User: The target is the Histone acetyltransferase Rv0428c-like SH3 domain-containing protein from Micrococcaceae, possibly just one domain of it, and the binder is a nanobody.

Target sequence: MLNIDDLRPGDRVVLRYRLDQPAPTGHGETLTDALGEIVTVTETSVSVQTRREVVTVKRSRITHAKRVPPPPPRRARRPQQQ

Starting nanobody: QVQLVETGGGLVQPGGSLRLSCTASGYTDYYLASNWVRQAPGKGLEWLSGIDGFDGSIYYVDSVKGRFTISRDNAKNTLYLQMNSLQPDDTAVYFCARSFFIHHPYLMLYWGQGTQVTVSS

The two are predicted to dock like this:
């Protein structure tokens, strides 16, 4: 488990954090996860570039954080033999 | 992309044992946690056990400690749940699932189809 104080811009992470309101399309869950690259860290917040958007999370709401490896690189496709 | 398939469910008498298997096919990130979750008739999802993807730490909900044992065989991409001392209230559909963090069944990323376990005289 990564210590929240060790988060740095450029880290690829997954964060679990508390929502202000239960998820609108879920089963009333009050937690969610965000996967992406940290772009900004302030004294009160962490911003993560996900696939879709930048998500800004208050540090006080983060319950879990992990560094994750980058996705495996796609192998260059070799020309197919006949 | 990833598919999870559970097997090993069935009908068993109270006090009996079953071993569930969950085989993964397709690519799955090695850092994901592996979980067992069940759903009893008319009830919500109940997280039972999980293995953390980074350090391999194993966790159980208190109600199954000592009766259920989670394990995995990475060479076979297979997750197991050994269930002993089964009682009627263990009757449920059992799912394997992957997540970033263990626990919290409504945050699972990938689910198997489930396997029915019925404990009845």
């Amino acid at each position: 488990m990564l210590n929240i104080d060790d988060l740095r811009p450029g880290d690829r992470v997954v964060l679990r954090y508390r929502l202000d309101q239960p998820a609108p399309t879920g089963h009333g869950e009050t937690l969610t996860d965000a996967l992406g690259e940290i772009v900004t860290v302030t004294e009160t917040s962490v911003s993560v570039q996900t696939r879709r958007e930048v998500v800004t999370v208050k540090r006080s709401r983060i319950t879990h954080a992990k560094r994750v490896p980058p996705p495996p690189p796609r192998r260059a496709r070799r020309p197919q033999q006949q | 992309q990833v598919q999870l398939v559970e097997t090993g469910g069935g009908l068993v008498q109270p006090g009996g044992s079953l071993r569930l298997s969950c085989t993964a096919s397709g690519y799955t990130d090695y850092y994901l946690a592996s979980n067992w979750v069940r759903q009893a008739p008319g009830k919500g999802l109940e997280w039972l056990s999980g293995i953390d993807g980074f350090d391999g730490s194993i966790y159980y909900v208190d109600s199954v400690k000592g009766r259920f044992t989670i394990s995995r065989d990475n060479a076979k991409n297979t997750l197991y749940l050994q269930m002993n001392s089964l009682q009627p209230d263990d009757t449920a559909v059992y799912f394997c699932a992957r997540s970033f963090f263990i626990h919290h069944p409504y945050l699972m990323l990938y689910w198997g189809q489930g396997t029915q376990v019925t404990v009845s005289s």

Where do they meet?

Model: All structures and binding outcomes here are computed, not measured. Numbering runs sequentially along each chain, without an antibody scheme.

The site spans the target's strands and neighbouring loops. In the binder's CDR3, Phe100 and Phe101 lie on the strands around target Val14, while Ile102 makes a backbone hydrogen bond to target Arg16. Binder His104, Tyr106 and Leu107 cover the area around target His27, Leu31 and Thr32. CDR1 and CDR2 meet the target between Lys66 and Pro72.

User: Call the best design so far the parent, and start each step from it. Which binds more strongly, the parent or a variant with Y30E and F101Y?

Model: The parent, by a wide predicted margin. Its Tyr30 rests on target Pro69, and its Phe101 sits among target Met1, Val14, Arg16, Asp33, His64, Ala65 and Lys66. The variant cannot be placed reliably. A charge beside proline or a hydroxyl in a crowded site could be costly, but this step cannot separate the substitutions.

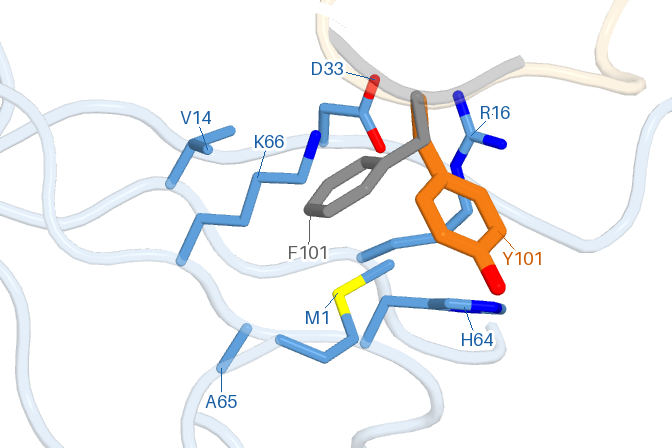
F101Y laid onto the parent's pose, with the old side chain gray, the new one orange, and target residues including Val14, Arg16 and His64 blue. Throughout, dashed lines are the polar contacts of just the one model drawn; the text goes by what most predictions agree on, which may be fewer bonds.

User: Does F54Q compromise recognition of the target?

Model: No, predicted recognition is about the same, so the parent stays. Binder Phe54 lies against target Lys66, Arg67 and Val68. Glutamine keeps the Lys66 contact and hydrogen-bonds to the Arg67 backbone, while binder Phe101 loses touch with target Asp33. The polar contact may compensate for the lost packing.

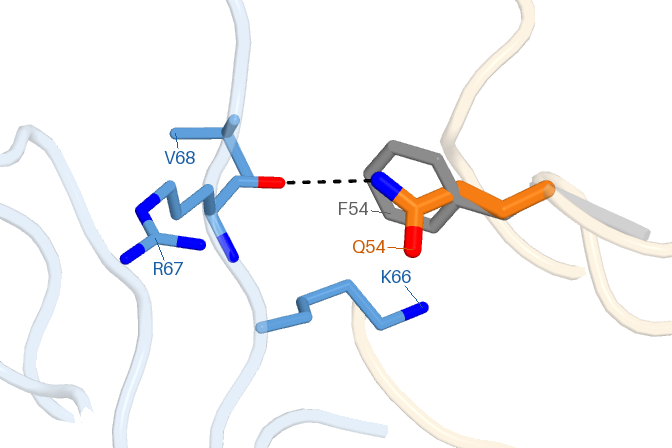
F54Q beside target Lys66, Arg67 and Val68.

User: Does H104G make the binder stick better?

Model: No, modelled binding stays roughly where it was, and the substitution is not kept. Glycine gives up the histidine's contacts with target Arg16 and Leu31, and binder Ile102 loses its backbone hydrogen bond to that arginine. The contacts do not explain why these losses cost so little.

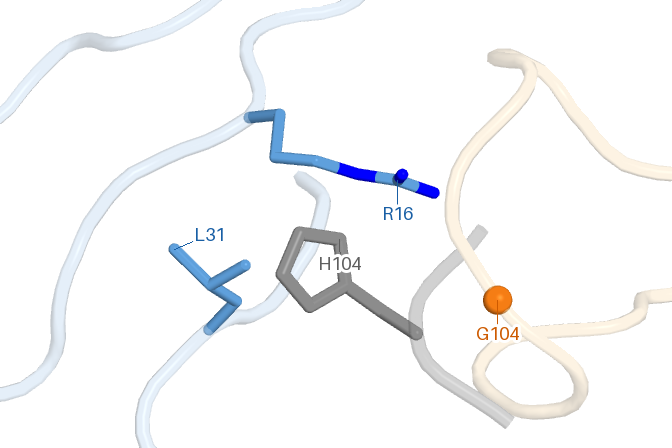
H104G with target Arg16 and Leu31.

User: Give a verdict on F101Q: tighter, looser or the same?

Model: Much looser, in the prediction. Binder Phe101 spreads its ring between target Val14, Arg16, His64 and their neighbours, whereas the glutamine variant has no dependable bound arrangement. A flexible, polar amide probably cannot replace that broad, nonpolar face.

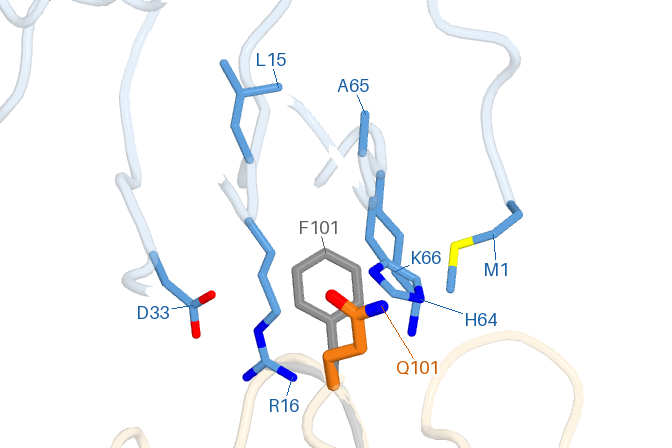
F101Q laid onto the parent's pose, near target Arg16, Asp33 and His64.

User: What is the net effect of L107S on binding?

Model: A large predicted loss. Binder Leu107 nestles against target Leu31 and Thr32, and with serine the nanobody's position becomes uncertain. Serine is short and polar, so it likely leaves this patch uncovered.

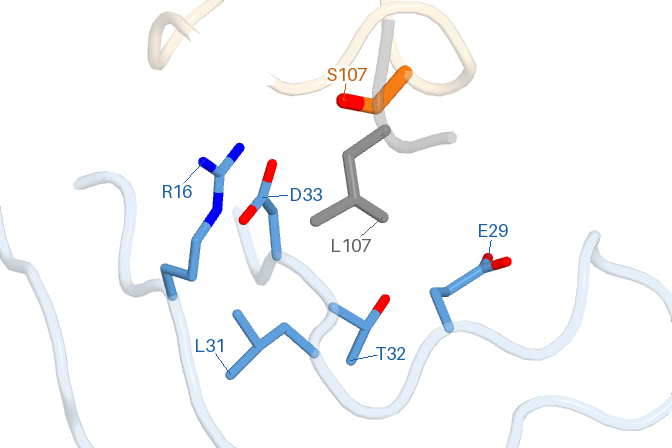
L107S with target Arg16, Glu29, Leu31, Thr32 and Asp33.

User: How does L107E rank against the parent?

Model: The parent is expected to bind far more strongly. No reliable complex emerges to show what replaces leucine's packing against target Leu31 and Thr32. Glutamate has more reach than serine, but presumably suffers from bringing negative charge onto a nonpolar contact near target Glu29 and Asp33.

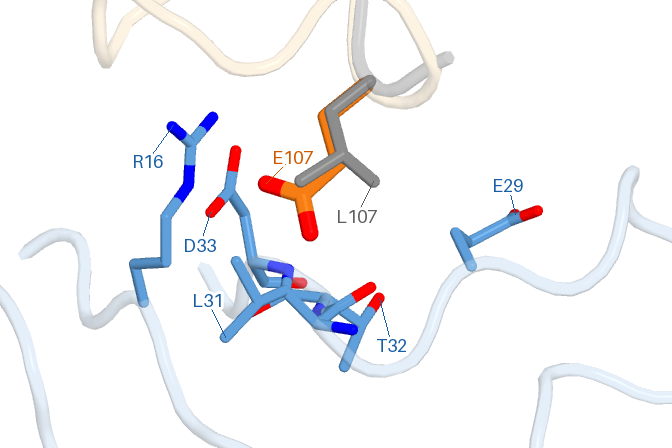
L107E laid onto the parent's pose, near target Glu29, Leu31, Thr32 and Asp33.

User: Is recognition compromised by L107I?

Model: Yes, predicted binding is weaker, though the drop is smaller than with serine or glutamate. This variant also lacks a trustworthy placement. Isoleucine preserves the nonpolar character but branches closer to the backbone, which suggests that the fit against target Leu31 and Thr32 depends on shape too.

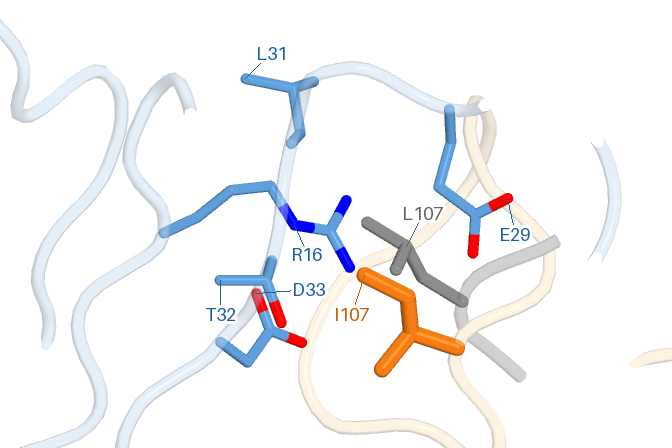
L107I with target Leu31, Thr32 and their neighbours.

User: Would F101T give a better grip on the target?

Model: No, computed binding is far worse. The binder's ring reaches from target Val14 across to His64 and Lys66, and with threonine there is no convincing docked structure. The small, branched side chain probably leaves much of that space empty.

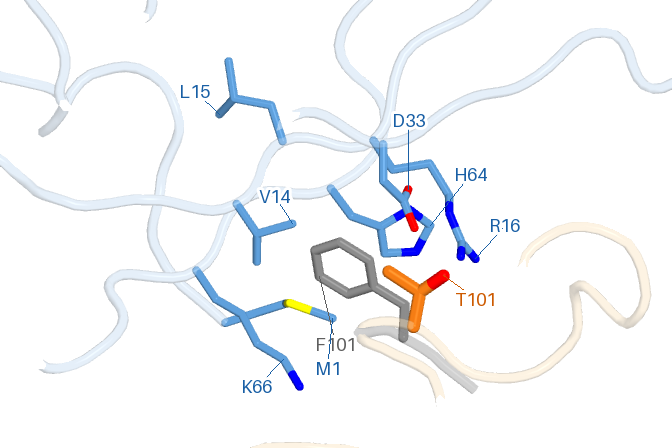
F101T laid onto the parent's pose, near target Val14, Arg16 and His64.

User: Is binding tighter, looser or unchanged with F101P?

Model: Far looser, as modelled, with no settled position on the target. Proline removes the ring that lies against target Val14, Arg16 and His64. It also restricts the backbone and lacks an amide hydrogen, so it may distort CDR3 as well.

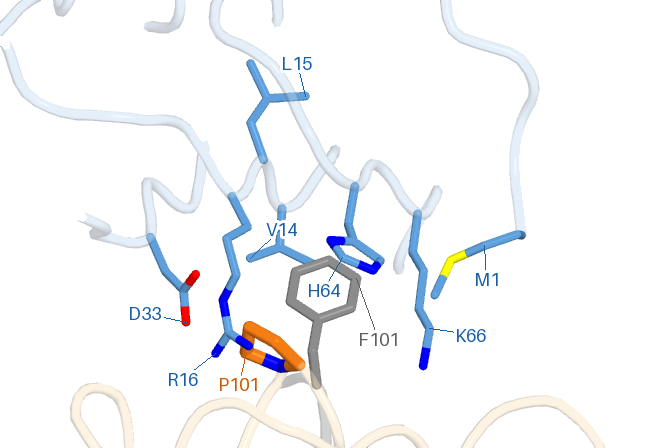
F101P laid onto the parent's pose, near target Val14, Arg16 and Lys66.

User: What does Y106D do to binding overall?

Model: It brings a predicted net loss. Binder Tyr106 leans on target His27, while the variant's contacts are too uncertain to describe. Aspartate offers little surface to a histidine ring, and nearby target Glu29 may repel it.

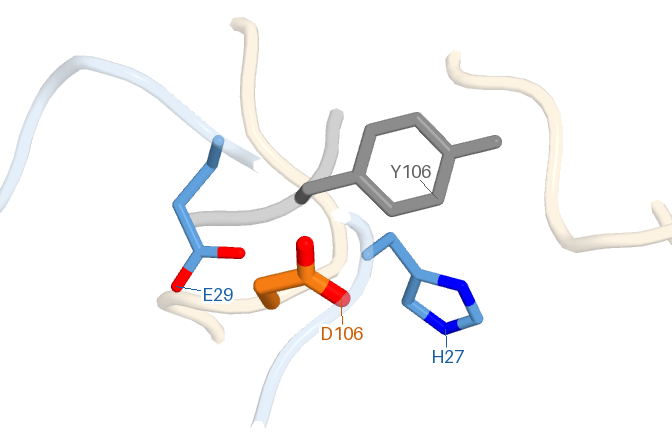
Y106D beside target His27 and Glu29.

User: Rank Y31I together with F54D against the parent. Which is stronger?

Model: The variant is predicted to be stronger and becomes the parent. Binder Tyr31 packs against target Val68 and Pro69, whereas Ile31 makes a backbone hydrogen bond to target Lys66. At binder position 54, the ring's packing along target Lys66 to Val68 gives way to a salt bridge between aspartate and Lys66.

The surroundings adjust. Binder Asp52 loses its own salt bridge to that lysine, binder Asp29 replaces Tyr27 against target Pro72, and binder Phe100 trades target Asp33 for Lys66. Better pairing with the lysine plausibly helps, but neither substitution can be credited alone.

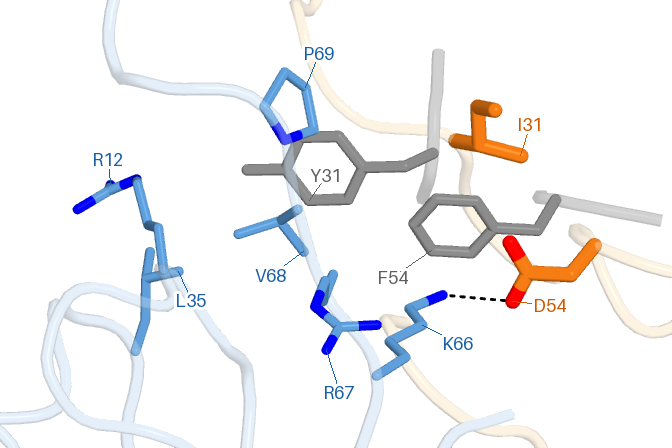
F54D and Y31I with target residues including Lys66, Arg67, Val68 and Pro69.

User: Does H103G harm recognition?

Model: No, predicted recognition improves, and Gly103 is carried forward. Binder His103 has no consistent target contact, and glycine only grazes target Arg16, but neighbouring binder His104 gains packing against that arginine. The benefit may be indirect, with a smaller residue letting the loop settle.

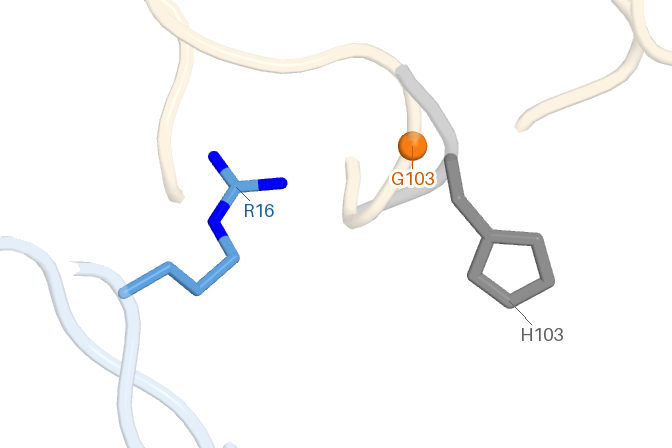
H103G near target Arg16.

User: Do Y27L and I31G together help the binder stick?

Model: No, they make modelled binding much worse. Neither tyrosine nor leucine at binder position 27 holds a steady target contact, and Gly31 retains the backbone hydrogen bond to target Lys66. However, the nanobody shifts, and its Tyr30 loses the contact it has with target Val68 in the parent. Either replaced side chain might be supporting the shape of CDR1.

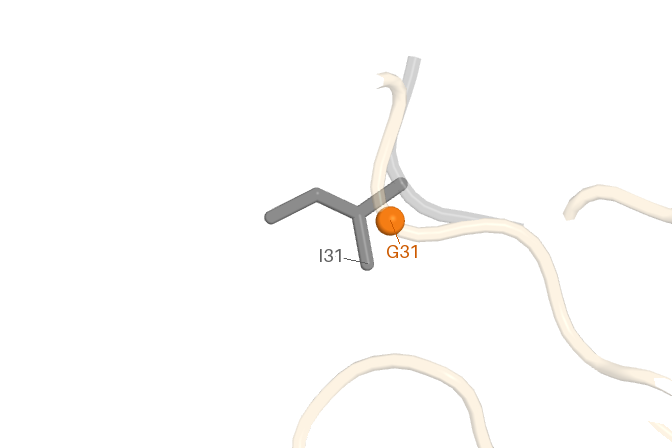
I31G with the parent laid onto the new pose and no target residue close enough to draw.

User: What is the verdict on G103N?

Model: About the same predicted binding, so glycine stays. Asparagine likewise just brushes target Arg16, although the binder's placement changes. Both residues tolerate backbone angles that are awkward for most others, which could be why they behave alike here.

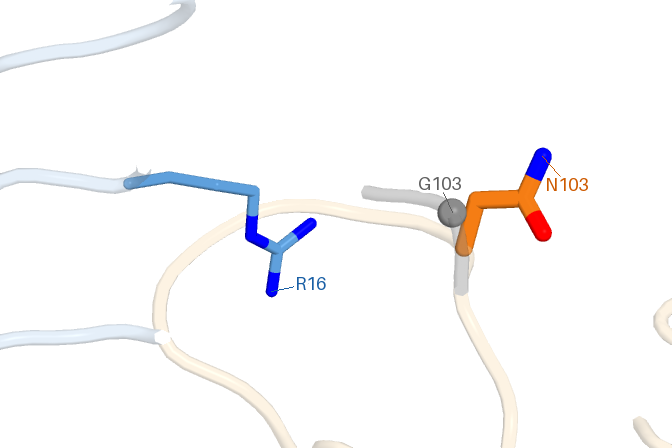
G103N near target Arg16.

User: What is the net effect of F101Q on the present parent?

Model: Again a large computed loss. Binder Phe101 now contacts target Val14, Arg16, His64, Ala65 and Lys66, with a backbone hydrogen bond to Arg16. Glutamine leaves no credible complex, so the gains elsewhere apparently do not make the ring dispensable.

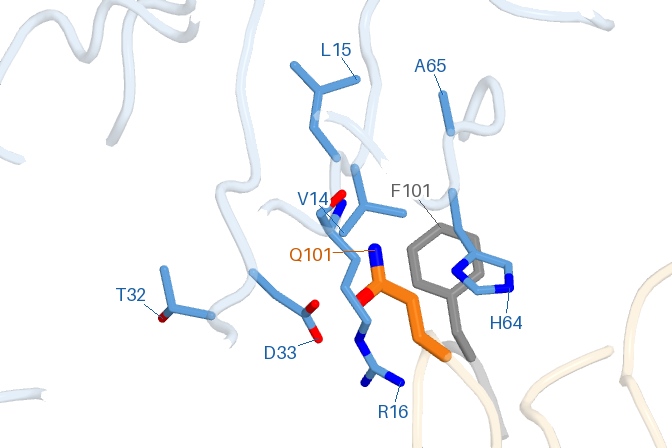
F101Q laid onto the parent's pose, near target Val14, Arg16, His64 and Ala65.

User: Which binds more strongly, the parent or F100L with Y106G?

Model: The predictions strongly favor the parent. Binder Leu100 keeps phenylalanine's contact with target Val14 and its backbone hydrogen bond to target Lys66. Binder Gly106 only skims target His27 and Glu29, where tyrosine packs against His27. The nanobody also moves, and its Ile31 loses the hydrogen bond to target Lys66. A cost from removing tyrosine would agree with Y106D, but F100L may contribute.

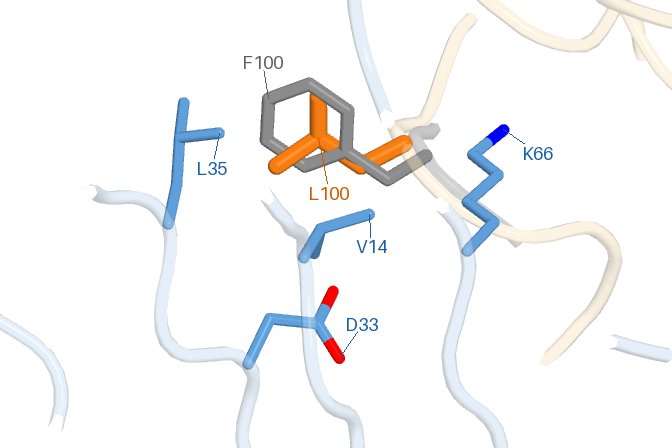
F100L with target Val14, Asp33, Leu35 and Lys66.

User: Does recognition suffer with L107F?

Model: Yes, severely, according to the prediction. Phenylalanine keeps leucine's contacts with target Leu31 and Thr32, but touches Asp33 in place of Arg16, which leucine reaches in this parent. Binder His104 also loses target Arg16, while binder Phe100 gains target Val68. The bulkier ring seems to upset the fit around the arginine.

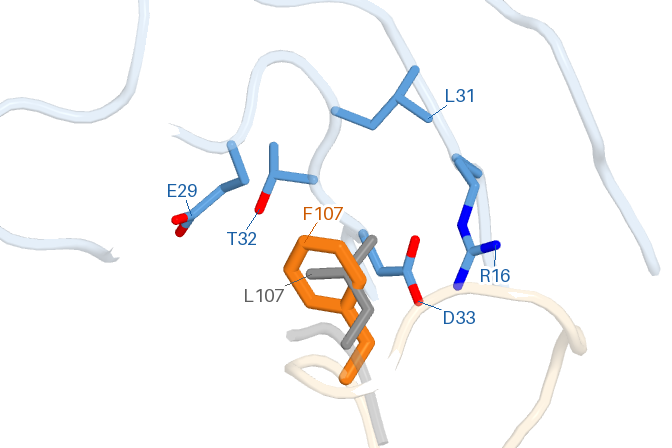
L107F with target Arg16, Glu29, Leu31, Thr32 and Asp33.

User: Does the binder hold on better with D54R?

Model: No, it is expected to bind far worse. Binder Asp54 both packs against and forms a salt bridge with target Lys66, whereas the arginine variant cannot be positioned with confidence. Reversing the charge probably turns attraction into repulsion.

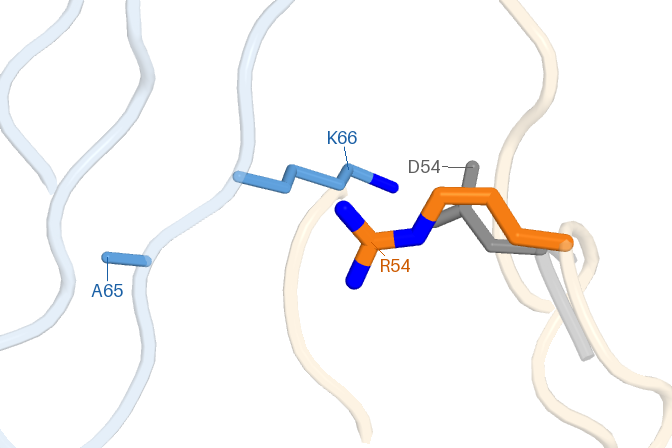
D54R laid onto the parent's pose, beside target Ala65 and Lys66.

User: Tighter, looser or the same with H104E?

Model: Tighter, as predicted, and the substitution is kept. Glutamate lies against target Arg16 and Leu31, just as histidine does, so the contacts alone do not explain the gain. Its negative charge may suit the arginine, although no salt bridge appears.

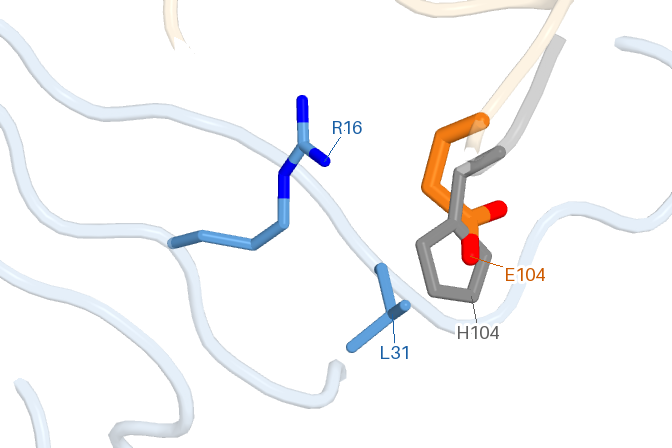
H104E beside target Arg16 and Leu31.

User: Which design ranks highest overall?

Model: The one carrying Y31I, F54D, H103G and H104E. Its predicted binding is far better than the starting design's, and its interface is modelled with moderate confidence.

Its sequence: QVQLVETGGGLVQPGGSLRLSCTASGYTDYILASNWVRQAPGKGLEWLSGIDGDDGSIYYVDSVKGRFTISRDNAKNTLYLQMNSLQPDDTAVYFCARSFFIGEPYLMLYWGQGTQVTVSS

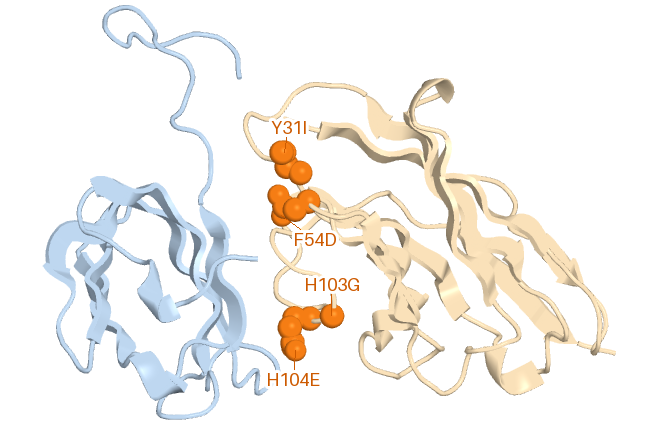
The whole final complex, with the target pale blue, the binder pale orange and the side chains that differ from the start as orange spheres.

User: What does this target want from a binder?

Model: The predictions favor a closely fitted, nonpolar core in CDR3. That means binder Phe101 against target Val14, Arg16 and His64 to Lys66, and binder Leu107 against target Leu31 and Thr32. Every replacement tried at either position ranks lower. Beside them, they favor keeping binder Tyr106 against target His27.

Around that core, they favor acidic side chains facing basic ones: binder Asp54, introduced together with Ile31, at target Lys66, and binder Glu104 at target Arg16. Backbone hydrogen bonds engage the same pair, from binder Ile31 and Phe100 to the lysine and from binder Phe101 and Ile102 to the arginine. Glycine or asparagine suits binder position 103.

In the binder, the predictions argue against polar residues or proline at 101, polar or differently shaped side chains at 107, losing the ring at 106, positive charge at 54, and trimming Tyr27 and Ile31 together.